The target was a bacterial ABC transporter domain-containing protein, possibly a single domain of it. The site lay along the edge of a β-sheet and took in neighbouring helices and loops.

Target sequence: MQKAIALHKARLGMVSAQAPLISNLDAWLNVALIRQYHENLPRDRARREVLASLDRFGMGAIADRRISSLEDQERFCIMLLRAAMVKRAVLVIDRPFQIMPDLQDARYVGRSLKWIDDLYEECHIFDYVWMKDHYGALHGEEH

Starting 70-residue minibinder: MKLREYNPDPRGWKELLRILLRALFGPEGDRYLDELVEAIERRAGSDPERAIRVALEILRRIAEGEEEEE

Structure prediction before any mutation:
């Protein structure tokens, strides 16, 4: 079923409560995992690149923390950066309010995507029809 | 703008699947739709919210290359 699909699909970066972070790894390692292990990127270089990416969010201080100690927006940041590590990333963000239930609207999601605009080619945000009213600020955030 | 938002009714999971397949494969993504719908229905039955969850998990595993081909 999936063989031909896998040959064409290195580009998907998924952000979803259904794709959790690895709880026994530091936050930065969650982001770096594929590049460190599959591209043989030296650990210190992988860490510098992840720290630079975290600085886009003002979150450099969370790099060495475990997932259980992160706030919702910090966890979302790690998930988003992990998804953006694939080359020419096509991001799919599934129900971001399940990850960040205390948000009042999608403004932070839009701001996050603006901060990493150079790290992906497309982003597709999914949420159910009853959440539509929360997305009014998503596109307006760019001004 | 390279950002798109989708707000389906949960019963519209097949359309969500079509959208995601096209994001991954372009127009050729439609080639896989029927096969994946059948696989999803086997796992989810008639529960549309479960169907969406199964669909997203299958696509996540494909994107990560976690396949056990048999």
């Amino acid at each position: 079923m999936q063989k031909a699909i896998a040959l064409h699909k290195a580009r998907l970066g998924m952000v979803s409560a259904q794709a959790p972070l690895i709880s026994n790894l530091d936050a930065w390692l969650n982001v770096a995992l594929i590049r460190q292990y599959h591209e043989n990127l030296p650990r210190d270089r992988a860490r510098r690149e992840v720290l630079a990416s975290l600085d886009r969010f003002g979150m450099g201080a969370i790099a060495d923390r475990r997932i259980s100690s992160l706030e919702d927006q910090e966890r979302f940041c790690i998930m988003l950066l992990r998804a953006a590590m694939v080359k020419r990333a096509v991001l799919v963000i599934d129900r971001p309010f399940q990850i960040m239930p205390d948000l009042q609207d999608a403004r932070y999601v839009g701001r996050s995507l603006k901060w990493i605009d150079d790290l992906y080619e497309e982003c597709h945000i999914f949420d159910y029809v009853w959440m539509k009213d929360h997305y009014g600020a998503l596109h307006g955030e760019e001004h | 703008m390279k950002l798109r938002e989708y707000n389906p009714d949960p019963r519209g999971w097949k359309e969500l699947l079509r959208i995601l397949l096209r994001a991954l494969f372009g127009p050729e993504g439609d080639r896989y739709l029927d096969e994946l719908v059948e696989a999803i229905e086997r796992r989810a039955g008639s529960d549309p919210e479960r169907a969406i969850r199964v669909a997203l998990e299958i696509l996540r595993r494909i994107a990560e290359g976690e396949e056990e081909e048999e």

Structures and effects on binding were all computed, not measured. Each step modified the parent, the best design up to that point. Substitutions always refer to the binder.

Step 1 was Leu3Lys, in the binder's N-terminal strand. The starting design had no reliable placement on the target, so Leu3 had no assignable partners. Predicted affinity was lower. The variant could not be placed either, leaving no structural explanation, and Leu3 stayed.

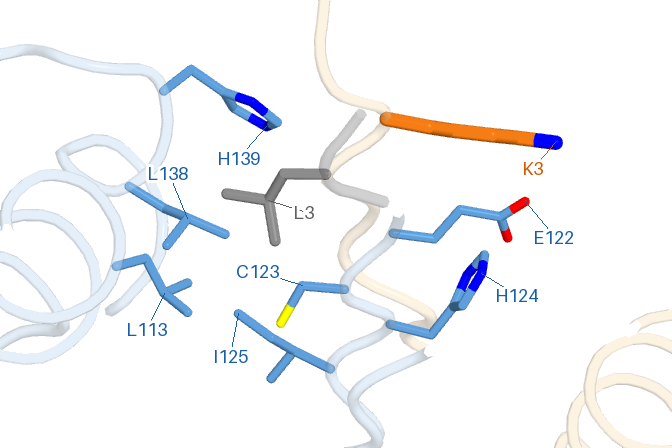
Leu3Lys near target Cys123, His124 and Ile125, with the old side chain gray, the new one orange and target residues blue. Only one of the repeated predictions is pictured each time, with dashes for its possible hydrogen bonds; the description keeps to bonds found in a majority of the models.

Step 2, Pro8Val, changed another strand residue with no assignable contacts. Predicted affinity rose, and this became the parent. The binder now docked, with Val8 against target Phe126 and its backbone hydrogen-bonded to Asp127 and Val129. Proline lacks an amide hydrogen, so replacing it probably allowed the strand to pair with the target's sheet.

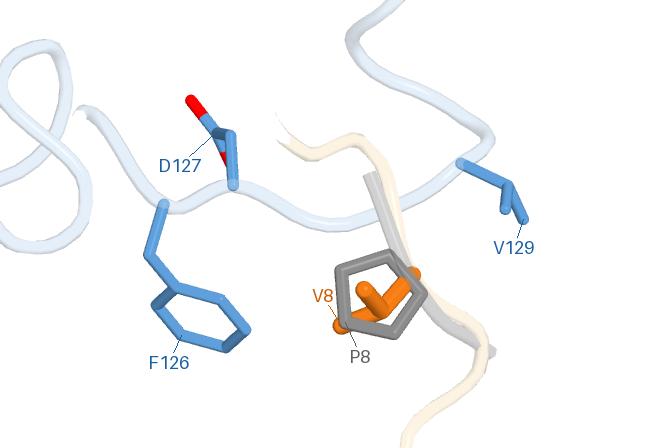
Pro8Val with target Phe126, Asp127 and Val129.

Step 3 combined Tyr6Phe, Pro10Trp and Glu35Phe. Tyr6 had hydrogen-bonded to target His124 and paired through its backbone with Ile125 and Asp127. Pro10 had rested on target Tyr128 and Trp130, and Glu35 had grazed target Met1. Predicted affinity fell sharply, and the set was dropped. The binder no longer had a reliable placement. Tryptophan may have been too bulky at position 10, but no substitution was tested alone.

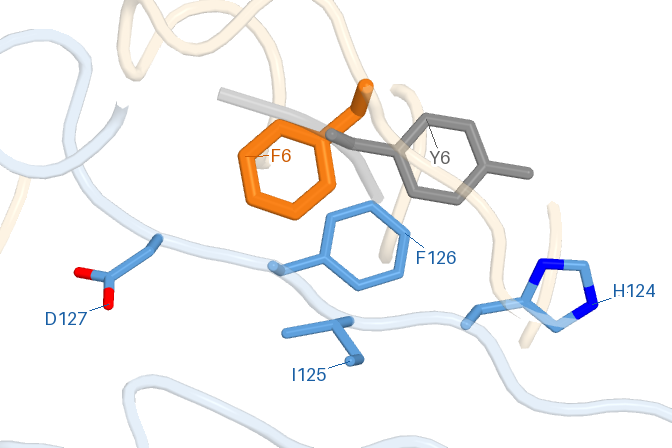
Tyr6Phe beside target His124 through Asp127.

Step 4 was Glu35Val, at the second-helix position that brushed target Met1. Predicted affinity was essentially unchanged, so Glu35 remained. Valine found no lasting partner, suggesting that the original contact mattered little.

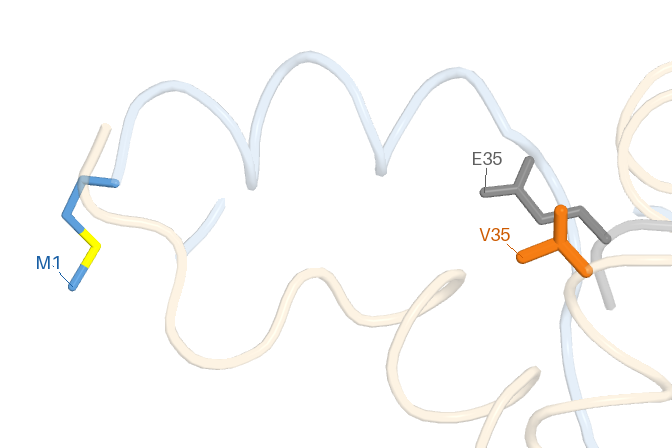
Glu35Val near target Met1.

Step 5 paired Met1Pro with Leu56Phe. The binder's Met1 had no persistent contact, while Leu56, in the third helix, lay against target Met14. Predicted affinity was much higher, and both were kept. Phe56 reached target Gln18 and Asp94 as well as Met14, and binder Arg60 gained a hydrogen bond to the Gln18 backbone. Pro1 still had no steady partner, so the ring's wider coverage was the likelier cause, though it was not isolated.

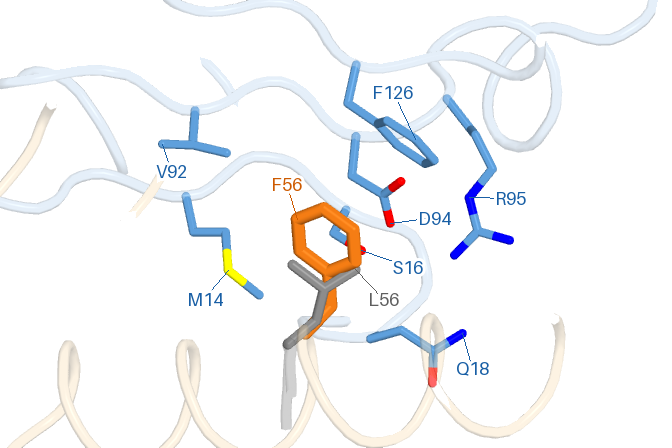
Leu56Phe among target Met14, Gln18, Asp94 and Phe126.

Step 6, Leu59Lys, replaced a third-helix residue that lightly touched target Leu12 and Met14. A large drop in predicted affinity followed, and the leucine was retained. Lysine pressed against both residues and the binder shifted, losing the Arg60 hydrogen bond, although binder Glu49 gained a salt bridge to target Arg95. Placing a charge against this nonpolar patch was probably costly.

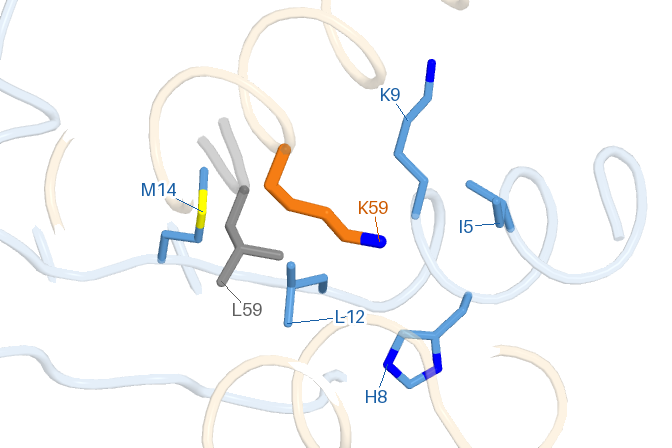
Leu59Lys with target Leu12 and Met14.

Step 7 introduced Asn7Leu, Glu35Ala and Phe56Leu. Asn7 had touched target Lys132, Glu35 had skimmed Met1, and Phe56 had covered Met14, Gln18 and Asp94. Predicted affinity was lower, and the parent stood. Leu7 added contacts with target Asp127, Val129 and Tyr135, and Ala35 had none. Leu56 and Arg60 both lost hold of target Gln18, so removing the ring plausibly outweighed any gain on the strand.

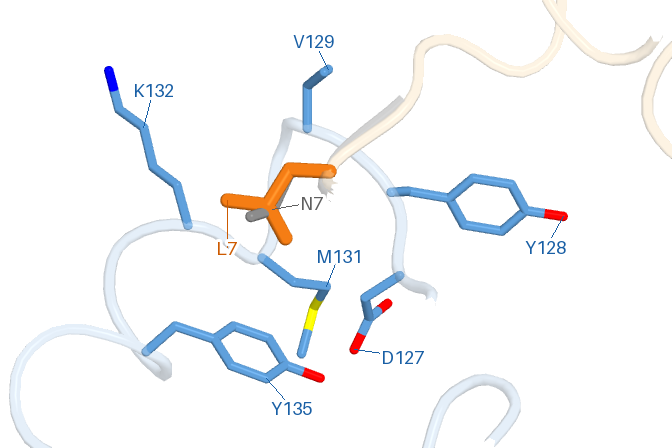
Asn7Leu with target Asp127, Val129, Lys132 and Tyr135.

Step 8 tried Asn7Val alone, again replacing the neighbour of target Lys132. This raised predicted affinity and was carried forward. Valine kept that contact and added target Val129. It may also have helped that asparagine, a poor strand former, was gone.

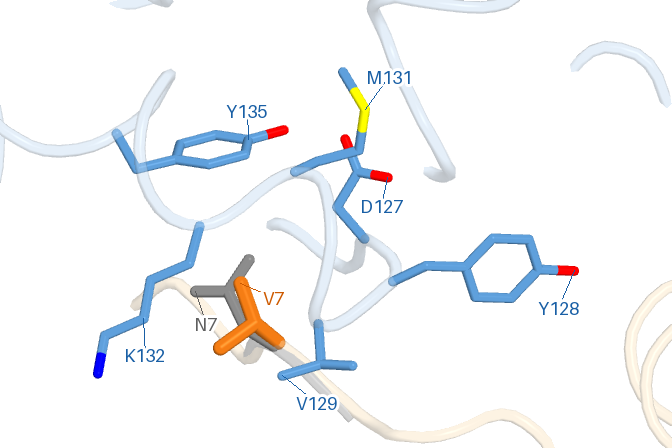
Asn7Val beside target Val129 and Lys132.

Step 9 brought together Glu5Val, Tyr6Leu and Ile52Val. Glu5 had touched target Tyr135 and hydrogen-bonded to His139, Tyr6 had engaged His124, and Ile52 had sat on Phe126 and Tyr128. Predicted affinity was higher, and all three entered the parent. Val5 met target Ile125, Tyr135 and Leu138, Leu6 preserved the backbone pairing, and Val52 kept both aromatic partners. Binder Pro1 settled against target Asp117, Tyr120 and Glu121, while Lys2 lost its bonds to Asp117 and Tyr120. Valine probably suited the nonpolar surroundings of position 5 better than glutamate, but the credit could not be divided.

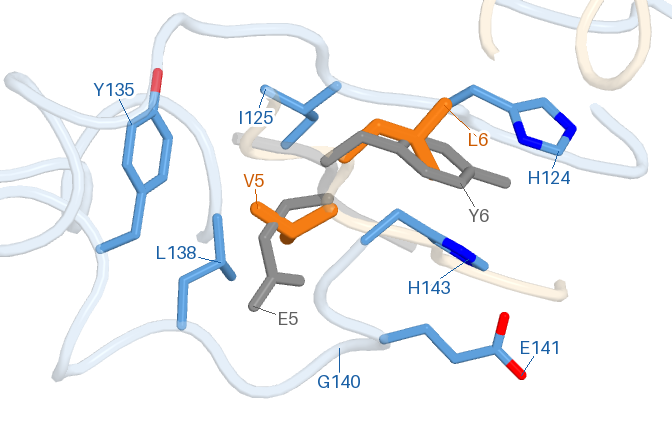
Glu5Val and Tyr6Leu with target His124, Ile125, Tyr135 and Leu138.

Step 10 made Leu16Lys and Glu57Leu. Leu16, in the first helix, had leaned on target Phe126, and Glu57 had just reached Gln18. The pair lowered predicted affinity greatly and was discarded. Lys16 left Phe126 and hydrogen-bonded to the target's His143 backbone, while Leu57 remained marginal. Losing hydrophobic cover over Phe126 was the more plausible cause.

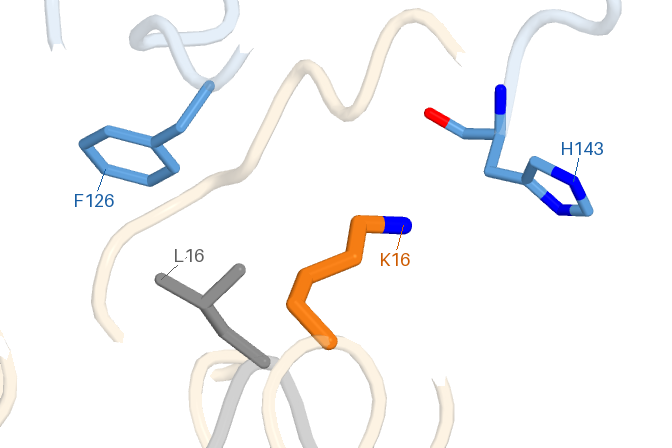
Leu16Lys with target Phe126 and His143.

Step 11 combined Gly12Glu, Leu24Ile and Ala39Ile. Of the old residues, only Leu24 had steady partners, target Leu12 and Val90. Predicted affinity increased, making this the parent. Ile24 kept only Leu12, which binder Ile62 now also touched. Ile39 brushed target Met1, and Glu12 made no lasting contact. These small changes did not clearly explain the gain.

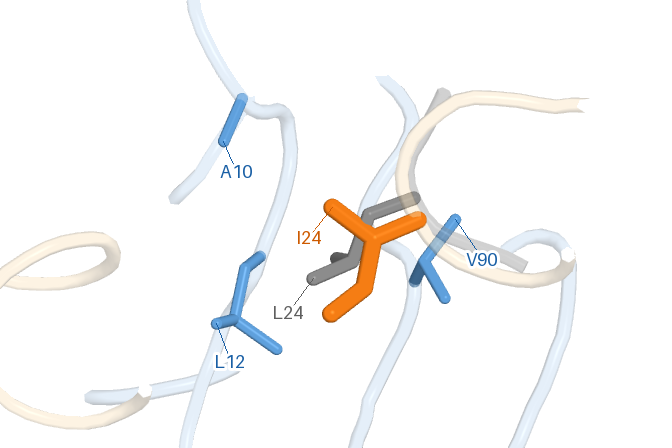
Leu24Ile near target Ala10, Leu12 and Val90.

Step 12 tested Glu35Ala by itself, at the faint contact with target Met1. Predicted affinity held level, and the parent was kept. Alanine, like valine, had no stable partner, again marking this position as peripheral.

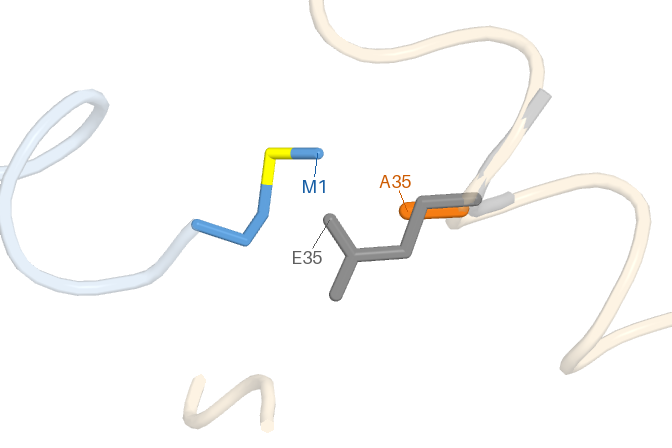
Glu35Ala near target Met1.

Step 13 was Arg4Ala. The arginine had lain against target His124, with its backbone bonded to Cys123 and Ile125. There was no appreciable change in predicted affinity, and Arg4 stayed. Alanine lost the His124 contact but kept the pairing, which suggested that the backbone did the work here.

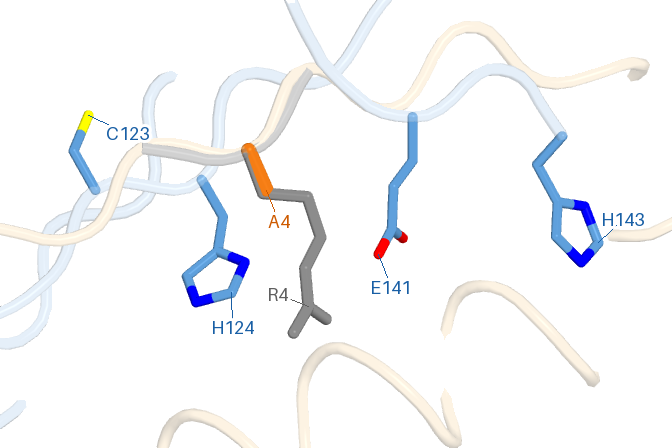
Arg4Ala beside target Cys123 and His124.

Step 14 applied Leu6Gly, Pro10Met and Glu68Arg. Leu6 had paired with target Ile125 and Asp127, Pro10 had rested on Tyr128 and Trp130, and Glu68 had grazed Gln2. Predicted affinity was far lower, and none was adopted. The strand slipped in register: Gly6 now paired with target Cys123 and Ile125, and Met10 with Asp127. Binder Lys2 lost its backbone bond to target Glu121, and Arg68 had no steady partner. Flexible glycine, or the new amide hydrogen at position 10, may have encouraged the slip.

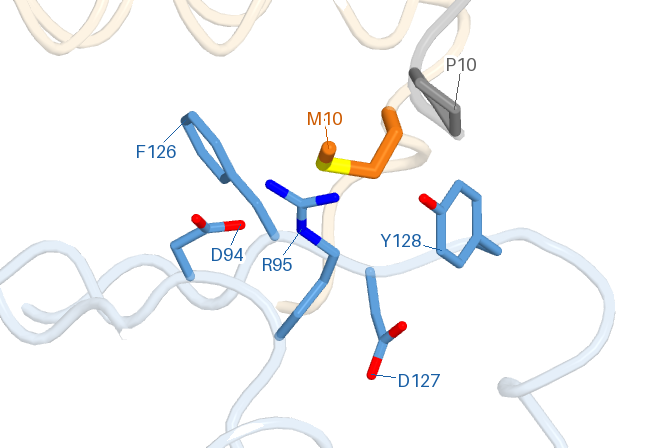
Pro10Met with target Arg95, Phe126, Asp127 and Tyr128, the old binder overlaid on the new pose.

Step 15, Val7Glu, altered the contact with target Val129 and Lys132. Predicted affinity stayed about the same, and valine was retained. Glutamate gave up Val129, remained beside the positively charged Lys132 and hydrogen-bonded to target His139, apparently an even trade.

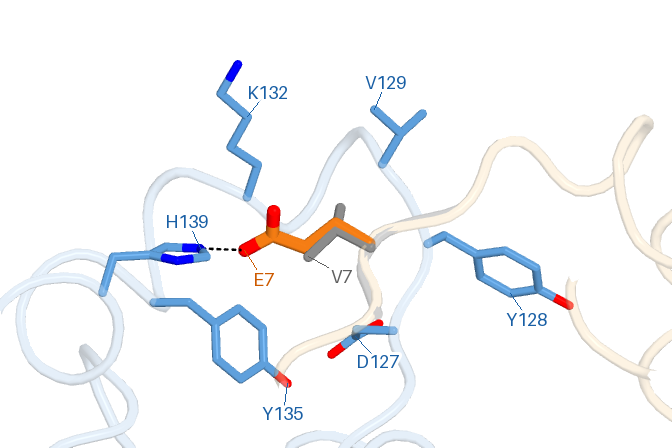
Val7Glu with target Val129, Lys132 and His139.

Step 16 comprised Val5Phe, Val7Tyr and Phe56Trp. Val5 had touched target Tyr135 and Leu138, Val7 had touched Val129 and Lys132, and Phe56 had covered Met14, Asp94 and Phe126. Predicted affinity dropped steeply, so the parent remained. Phe5 added target Ile125 and His139, Tyr7 exchanged Val129 for Tyr135 and His139, and Trp56 added Val92. However, binder Phe25, Glu49 and Val52 lost target Ala10, Trp130 and Phe126, respectively. The larger rings together may have disturbed the seating of the helices.

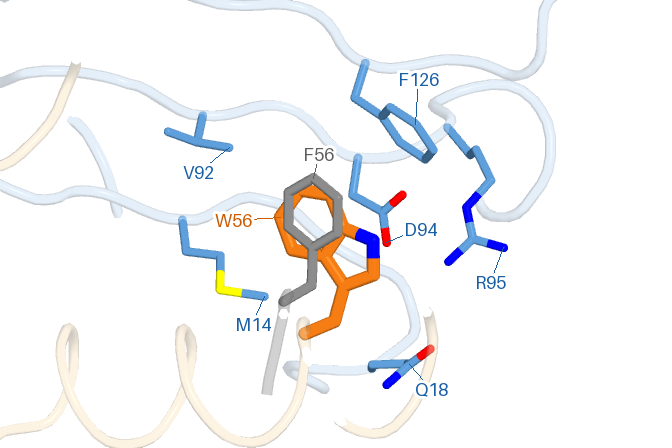
Phe56Trp among target Met14, Val92, Asp94 and Phe126.

Step 17 joined Pro1Lys with Arg60Ile. Pro1 had lain against target Asp117, Tyr120 and Glu121, and Arg60 against Met14 and Ala19. Predicted affinity scarcely moved, and neither was kept. Both new residues preserved those contacts. Lys1 added hydrogen bonds to the target's Asp117 and Tyr120 backbone, and Ile60 added Gln18. Both positions seemed tolerant, although opposing effects could have cancelled.

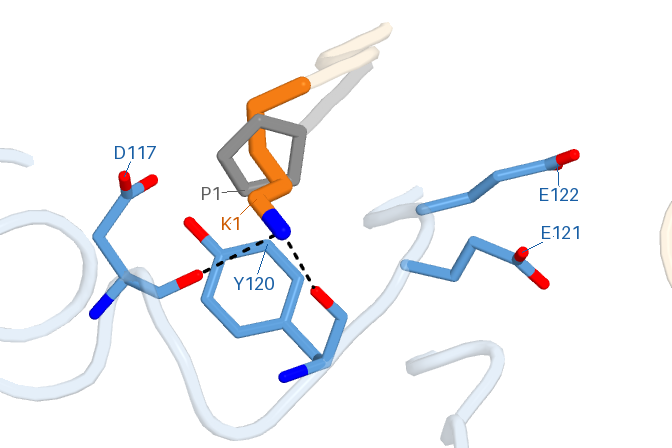
Pro1Lys with target Asp117, Tyr120 and Glu121.

Step 18 was Arg4Ser, at the strand position next to target His124. Predicted affinity was comparable to the parent's, which was retained. Serine maintained the backbone pairing and hydrogen-bonded to His124, further evidence that this side chain mattered little.

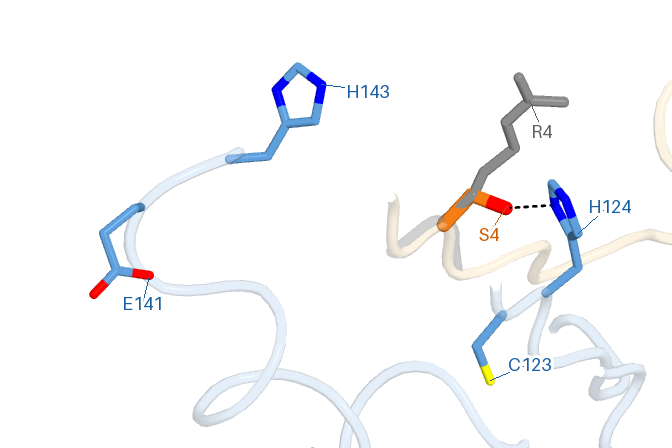
Arg4Ser beside target Cys123 and His124.

The best design was the parent from step 11, with a confidently modelled interface and much higher predicted affinity than the start. It carried Met1Pro, Glu5Val, Tyr6Leu, Asn7Val, Pro8Val, Gly12Glu, Leu24Ile, Ala39Ile, Ile52Val and Leu56Phe.

Final sequence: PKLRVLVVDPREWKELLRILLRAIFGPEGDRYLDELVEIIERRAGSDPERAVRVAFEILRRIAEGEEEEE

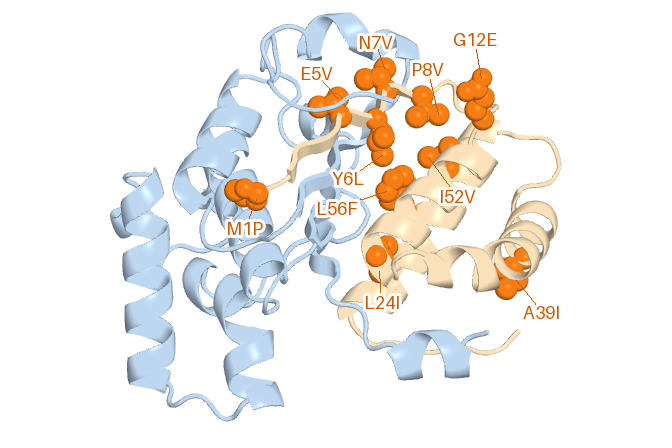
The final complex, with the target pale blue, the binder pale orange and side chains that differ from the start as orange spheres.

Overall, the predictions favored a binder strand paired through the backbones of positions 2, 4, 6 and 8 with target Glu121 through Val129. Valine suited position 8, beside target Phe126, and was part of a gain at position 5, beside Tyr135 and Leu138. Position 7 accepted valine or glutamate, while positions 4 and 35 were permissive.

Around the strand, the predictions favored hydrophobic cover: binder Leu16, Val52 and Phe56 over target Phe126, Pro10 against Tyr128 and Trp130, and Ile24, Leu59 and Ile62 around target Leu12 and Met14. They disfavored proline at position 8 and lysine at 59 and, less certainly, at 3. On the weaker evidence of combined substitutions, they also argued against lysine at 16, glycine at 6, replacing Pro10, exchanging Phe56 for leucine, and enlarging positions 5, 7 and 56 together.